Interviewer: The target is the beta-barrel domain-containing protein annotated as retrovirus-related Pol polyprotein from transposon TNT 1-94-like, from Dendrobium catenatum.

Target sequence, possibly a single domain: MNDWILDSGASSHLTSDPTNLQQSAPYTGYDSISIANGSNMSIQNSGQGLLPLPESQRKLYLKQIYHVPSLNHNLLSVSSLASDNNISISFTPNEFIIKSLQDNRVLLRGPKLNGLNHIKTPVRCNKAGLTPSGSTNS

Starting minibinder: QLSSELFENEETNIVDVVNVLKVPKSEKDGEKKSKRLHKKFVKKNFPDAKSIKYEYDSVKDGDNIVYIASARIPKSEGPDLDDFEFVEIEV

The predicted pose of the binder on its target:
């Protein structure tokens, strides 16, 4: 299972794993990722991707993912996920619920674990995945 | 432009074969094209599959529509995944 954390404070989807990116390209912008301790983390690549859900065959579209090698967790932007996929994401003290706004079906219901809202996803297992390269030599 | 993904759930022994087709909103038959190409892709890459569950979806992305087609196939009805590579299809 791959693990993503819903983050209401994130403006973009972030991953440390470059295999999560389709059509990956080197990041040429000037933005960096700021974390609570005042440190900044570099964005190496950007691309698009899919979020498979554990209990639904529907895939959510990740329009823009930044590859940030120094992250400890994959982060999903709540605002981007909701707006790009026409879904609602609701939070209660003990769980979160993702619903399709098109047909009002529940796509995923998950418990909060240790204060975090995790989405466990099926593992990508084919060689068609693109591996971003920041290195020109091995 | 057709991309492909393969997801495996080891707990259920289901493989999920996904194609993504991104086309301009002006393209009249994008949904039909996505379904046709996906079924062709699945038949080419999983010729022995008999228990296939299809699902189709679309999302807007600027001036484009992104069509997402998914096929869930029992792992036992597919090729050995250890050395698996997709066979491309003509778009």
């Amino acid at each position: 299972m791959n693990d993503w954390i819903l983050d209401s404070g994130a403006s973009s989807h972030l991953t440390s794993d470059p295999t999560n990116l389709q059509q990956s390209a080197p990041y040429t912008g000037y933005d960096s990722i700021s974390i609570a301790n005042g440190s900044n983390m570099s964005i190496q690549n950007s691309g698009q991707g899919l979020l498979p859900l554990p209990e639904s065959q529907r895939k959510l579209y990740l329009k823009q993912i930044y590859h940030v090698p120094s992250l400890n967790h994959n982060l999903l932007s709540v605002s981007s996920l909701a707006s790009d996929n026409n879904i609602s994401i609701s939070f209660t003290p003990n769980e979160f619920i993702i619903k399709s706004l098109q047909d009002n079906r529940v796509l995923l219901r998950g418990p909060k674990l240790n204060g975090l809202n995790h989405i466990k996803t099926p593992v990508r297992c084919n060689k068609a995945g693109l591996t971003p390269s920041g290195s020109t030599n091995s | 432009q057709l991309s492909s993904e393969l997801f495996e759930n080891e707990e259920t022994n289901i493989v999920d074969v996904v194609n993504v087709l991104k086309v301009p909103k002006s393209e009249k038959d994008g949904e039909k094209k996505s379904k046709r190409l996906h079924k062709k892709f699945v038949k080419k890459n999983f010729p022995d599959a008999k228990s296939i569950k299809y699902e189709y979806d679309s999302v807007k992305d600027g001036d484009n529509i992104v069509y997402i087609a998914s096929a869930r196939i029992p792992k036992s009805e597919g090729p050995d995944l250890d050395d698996f590579e997709f066979v491309e299809i003509e778009v």

Designer: All structures and binding outcomes here are computed predictions, and none has been measured.

Interviewer: The first mutant is V20W. The binder's V20, on its second strand, rests against the target's L50. Is this substitution an upgrade?

Designer: Yes, a predicted upgrade. Tryptophan keeps L50 and also reaches the target's Q22, Q48 and G49. The pose shifts, and the binder's K22 gains a hydrogen bond to Q48, while its F7, V18 and K53 give up contacts. The broad ring probably covers surface that valine cannot reach. This becomes the template, the best design so far, on which we build.

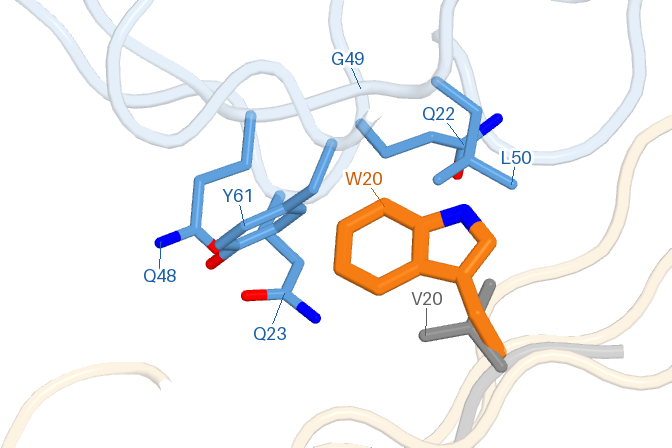
V20W by the target's Q22, Q48, G49 and L50, with the old side chain gray, the new one orange and target residues blue. Dashes in these pictures mark polar contacts in a single prediction; the text counts only contacts that most of the models share.

Interviewer: The binder's F84, in a loop, only grazes the target's N126. Could F84S cost the binder some of its grip?

Designer: No, the predicted grip stays about as before. Serine makes no lasting contact, so the ring apparently adds little at the interface. The template keeps F84.

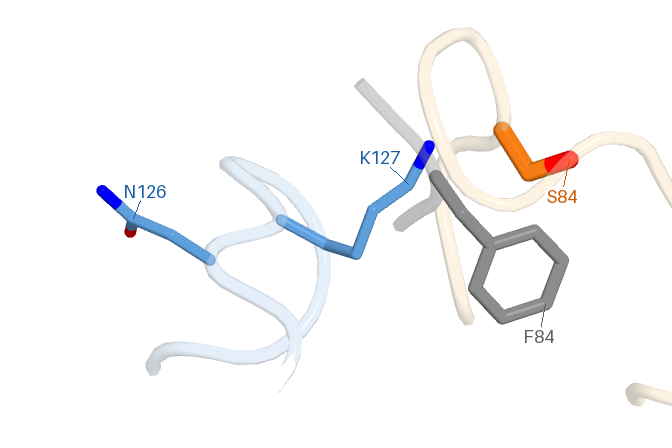
F84S near the target's N126 and K127.

Interviewer: The binder's W20 lies across the target's Q22, Q48, G49 and L50. How would you describe the impact of W20Q on binding?

Designer: Negative, most likely. Glutamine touches only L50, and a new contact between the binder's V18 and the target's K59 doesn't compensate. Valine and glutamine both fall short, which suggests that this patch rewards a large, flat side chain. W20 stays.

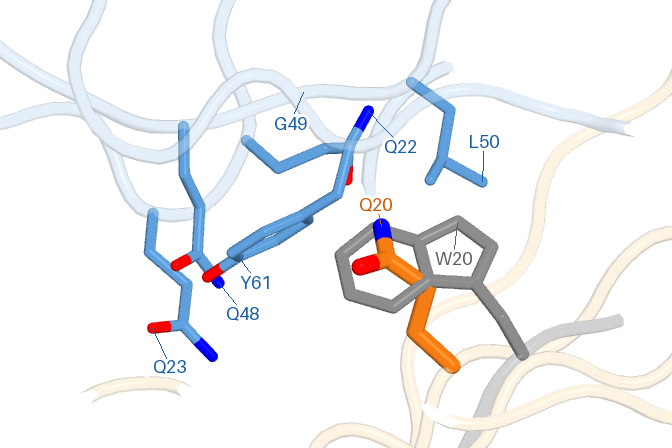
W20Q by the target's Q22, Q48, G49 and L50.

Interviewer: On the binder's third strand, D61 sits against the target's Y61 and K63, with a hydrogen bond to the first and a salt bridge to the second. Is D61I bad news for binding?

Designer: Yes, the prediction is bad news. Isoleucine still touches both and reaches the target's D84, but can form neither polar bond. The binder's K22 also loses its bond to Q48. Despite gains at the binder's E5, V18 and I68, a hydrocarbon seems a poor replacement for a carboxylate here, so D61 stays.

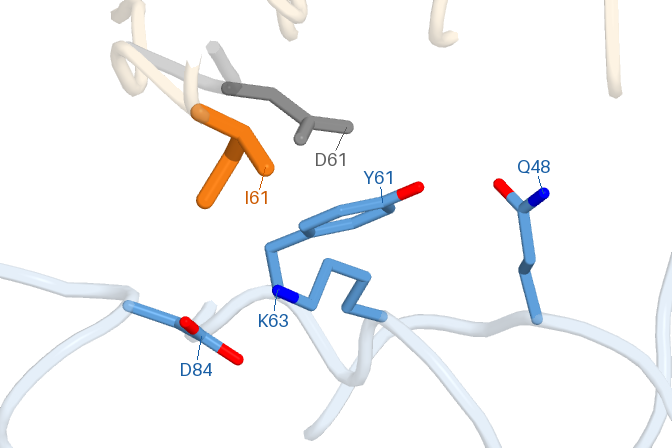
D61I among the target's Q48, Y61, K63 and D84.

Interviewer: The binder's E8, on the first strand, forms a backbone hydrogen bond with the target's V123 and leans on C125. Would E8M make the binder better?

Designer: Probably not; it looks unchanged. Methionine keeps both interactions. A bond between backbones needs no particular side chain, which may explain the tolerance. We keep E8.

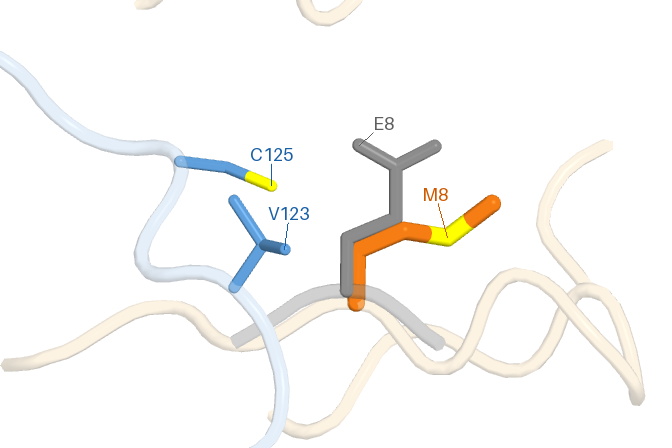
E8M beside the target's V123 and C125.

Interviewer: The next mutant combines I14L, on the binder's second strand, with D82G, in a loop. Neither original residue has a stable contact with the target. Is the pair an upgrade?

Designer: Yes, the prediction makes it an upgrade. The new residues stay off the target too, but the binder's F7 and I68 now meet the target's K59, and its K53 regains a backbone hydrogen bond to Q57. The effect may be indirect, through how the binder settles. The contacts don't reveal how, and neither substitution can be credited alone. Both enter the template.

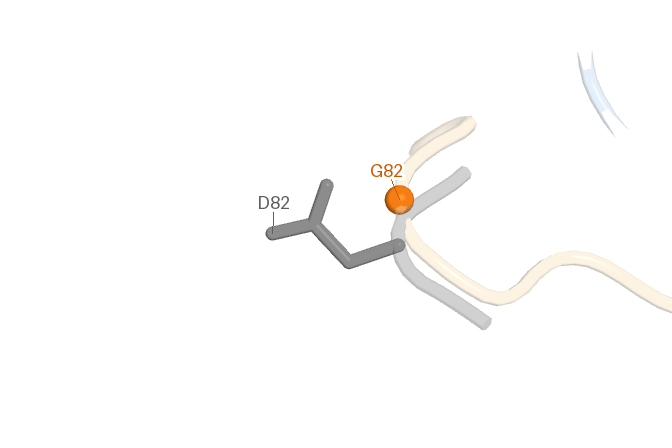
D82G, with no target residue near enough to be drawn.

Interviewer: The binder's S3, on the first strand, just brushes the target's Q22 and Q23. Could S3I weaken the grip?

Designer: No, the modelled grip tightens. Isoleucine nestles against both glutamines. Although their tips are polar, their methylene groups offer a surface that a larger nonpolar side chain can plausibly cover better than serine does. I3 joins the template.

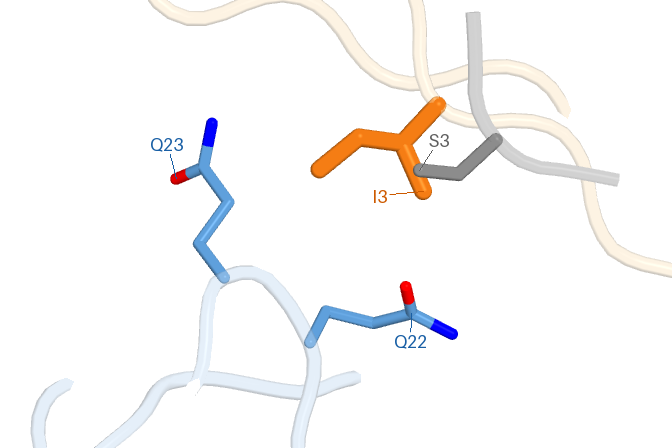
S3I beside the target's Q22 and Q23.

Interviewer: The binder's L6 rests on the target's C125, and their backbones share a hydrogen bond. What is the impact of L6F?

Designer: Negligible, most likely. Phenylalanine loses the close fit against C125 but keeps the backbone bond, which is probably what matters at this position. L6 stays.

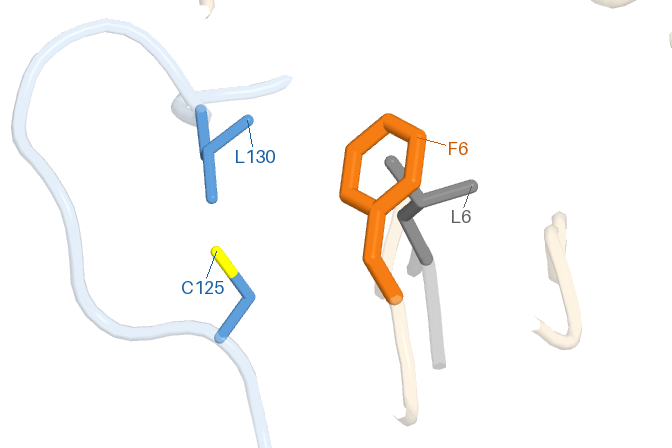
L6F near the target's C125 and L130.

Interviewer: Now take I3L with L6A. The binder's I3 contacts the target's Q22 and Q23, and L6 has its backbone bond and close fit with C125. Is this mutant bad news?

Designer: No, it is predicted to be neither good nor bad. Leucine at position 3 touches only Q23, while alanine keeps both interactions with C125. Opposing effects could cancel, but the result fits the idea that side-chain size matters little at position 6. The template is unchanged.

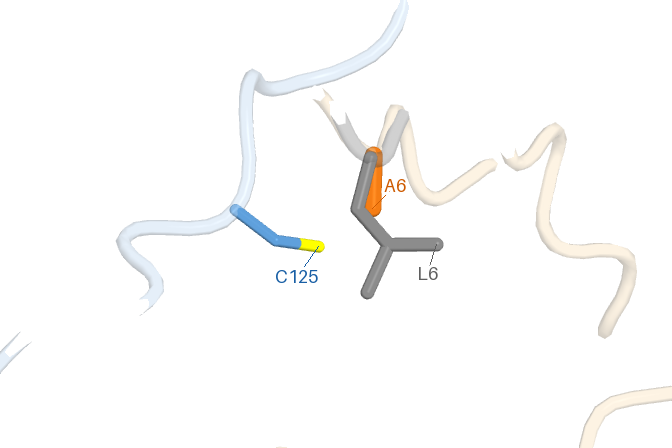
L6A beside the target's C125.

Interviewer: Again starting from the binder's I3, against the target's Q22 and Q23, would I3V make the binder better?

Designer: Probably not; predicted binding is much the same. Valine touches only Q22. Taken with the leucine mutant, this suggests that a branched nonpolar side chain against either glutamine is enough. We keep I3.

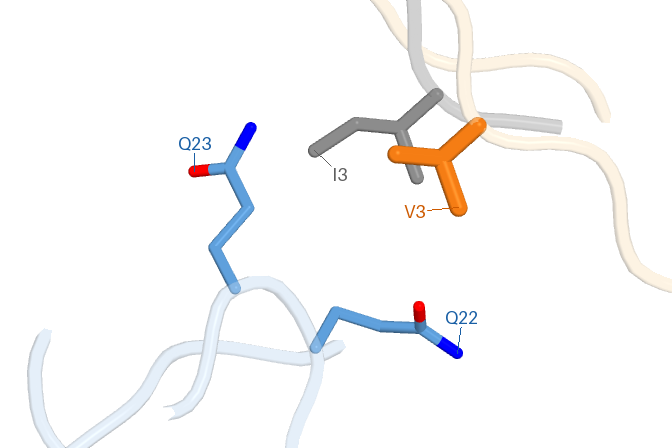
I3V beside the target's Q22 and Q23.

Interviewer: The binder's D83, in a loop, skims the target's K127, A128 and G129. Is D83E an upgrade?

Designer: No, more of a sidegrade in the prediction. The longer acid finds no lasting partner, even with K127 nearby. The binder's K22 also loses a hydrogen bond to the target's Y61, at no evident cost. D83 stays.

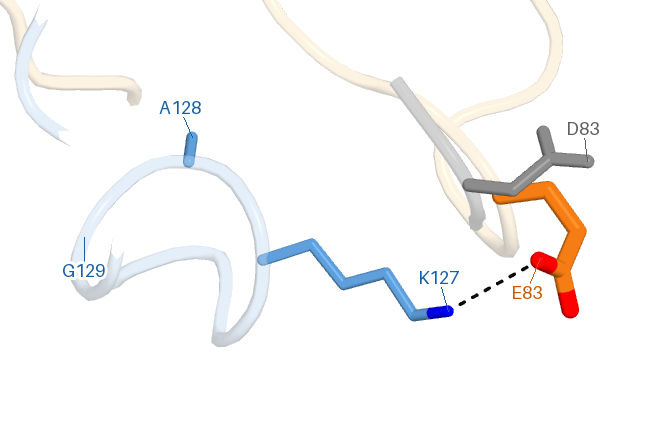
D83E near the target's K127, A128 and G129.

Interviewer: Could D83Y, which removes the charge from that same light contact with the target's K127 to G129, loosen the grip?

Designer: No, the computed grip stays about the same. Tyrosine doesn't settle on the target either. Along with F84S, this suggests that these loop positions contribute little, and the template stands.

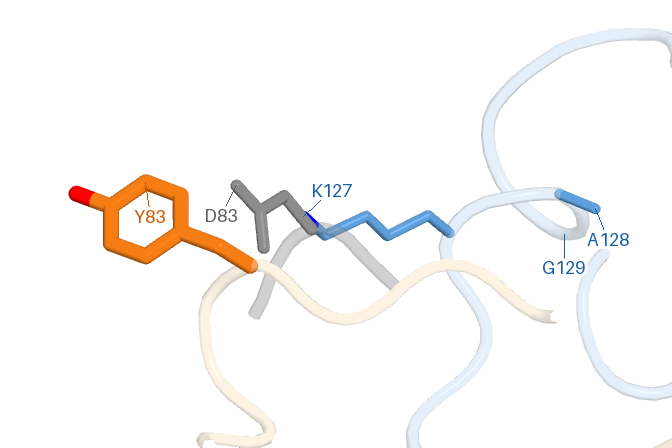
D83Y near the target's K127, A128 and G129.

Interviewer: The binder's N9 forms a hydrogen bond to the backbone of the target's P54. In the current template, D61 bonds to the target's Q48 and Y61 and lies against Y61 and K63. How would you describe the impact of N9Q with D61I?

Designer: Strongly negative, most likely. The binder adopts a different pose, and Q9 has no stable contact. Isoleucine touches the target's Y61, K63 and D84 without hydrogen bonds. D61I alone is unfavorable on the earlier template, so it probably contributes. Losing the bond to P54 may add to the damage, but no mutant isolates N9Q. Neither is kept.

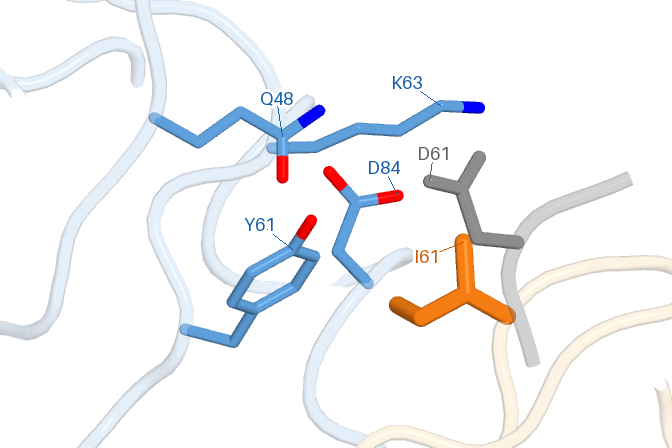
D61I among the target's Q48, Y61, K63 and D84.

Interviewer: The binder's K22, on the second strand, forms hydrogen bonds with the target's Q48 and Y61. R72, on its fourth strand, bonds to the backbone of the target's E55, rests on Q57 and sits near the similarly charged K59. Is K22F with R72T bad news?

Designer: Yes, bad news for predicted binding. Phenylalanine touches Q48 and Y61 but cannot replace the hydrogen bonds. Threonine removes the like-charge pairing and bonds to Q57, but loses E55. The binder's K53 also leans on Q57 now, while its S70 loses all contact there. The lost polar bonds may outweigh the gains, though I can't divide the blame between the substitutions. Both are dropped.

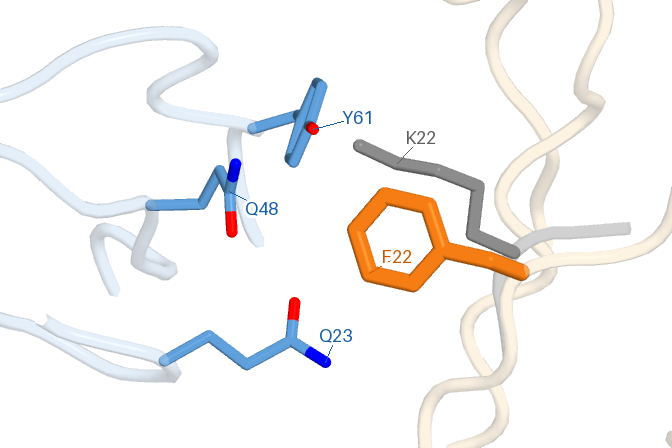
K22F by the target's Q23, Q48 and Y61.

Interviewer: The binder's D57, on the third strand, forms a salt bridge with the target's R58. Would D57E make the binder better?

Designer: Probably not; it looks about equal. Glutamate keeps the bridge and fits more closely against R58. The flexible arginine seems to accommodate either length of acid. D57 stays.

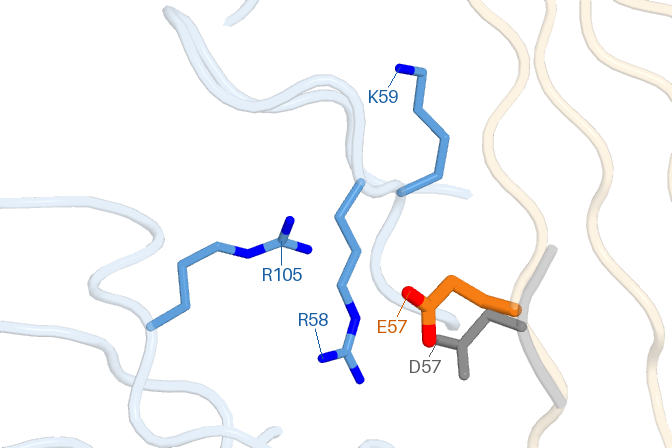
D57E near the target's R58, K59 and R105.

Interviewer: Is K22A an upgrade, given the hydrogen bonds from the binder's K22 to the target's Q48 and Y61?

Designer: No, a large predicted downgrade. The mutant can't be placed reliably on the target, so I can't describe new contacts. Alanine has neither lysine's reach nor its amino group, which suggests that K22 helps anchor the binder. The lysine stays.

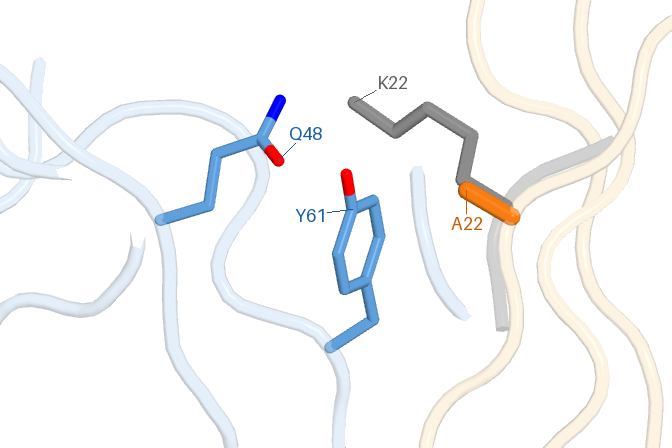
K22A, overlaid on the template's pose, by the target's Q48 and Y61.

Interviewer: Which design comes out best overall?

Designer: The template carrying S3I, I14L, V20W and D82G. It is predicted to bind far better than the starting design, with a confidently modelled interface.

Final sequence: QLISELFENEETNLVDVVNWLKVPKSEKDGEKKSKRLHKKFVKKNFPDAKSIKYEYDSVKDGDNIVYIASARIPKSEGPDLGDFEFVEIEV

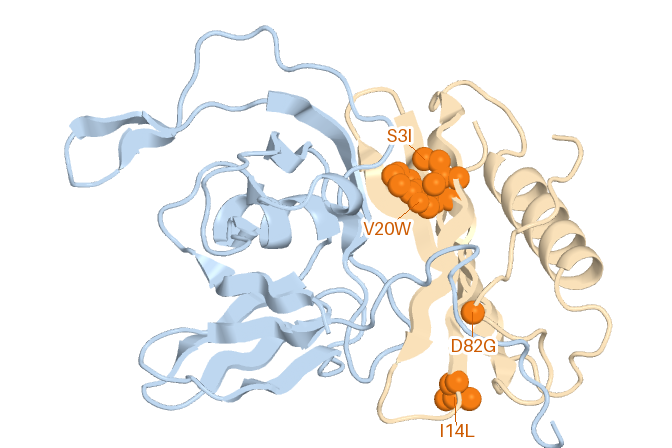
The final complex, with the target pale blue, the binder pale orange and side chains that differ from the start as orange spheres.

Interviewer: What does this target want from a binder?

Designer: The predictions favor a large aromatic at binder position 20, spread over the target's Q22, Q48, G49, L50 and Y61. Nearby, they favor polar partners for Q48 and Y61, supplied by the binder's K22 and D61. Position 3 suits a branched nonpolar residue beside the target's Q22 and Q23.

Binder positions 6 and 8 pair with the target's C125 and V123 through the backbone and tolerate varied side chains, while either acid at 57 serves the target's R58. The model also has the binder's E5 and D16 pairing with R124 and K59, and its F7 against P52, K59 and R124, though no mutant tests those positions. L14 and G82 are favored as a pair, for unclear reasons.

The predictions argue against shrinking W20, trimming K22 to alanine, or trading the hydrogen bonds at 22 and 61 for nonpolar contact. They show no gain from the substitutions at 83 and 84.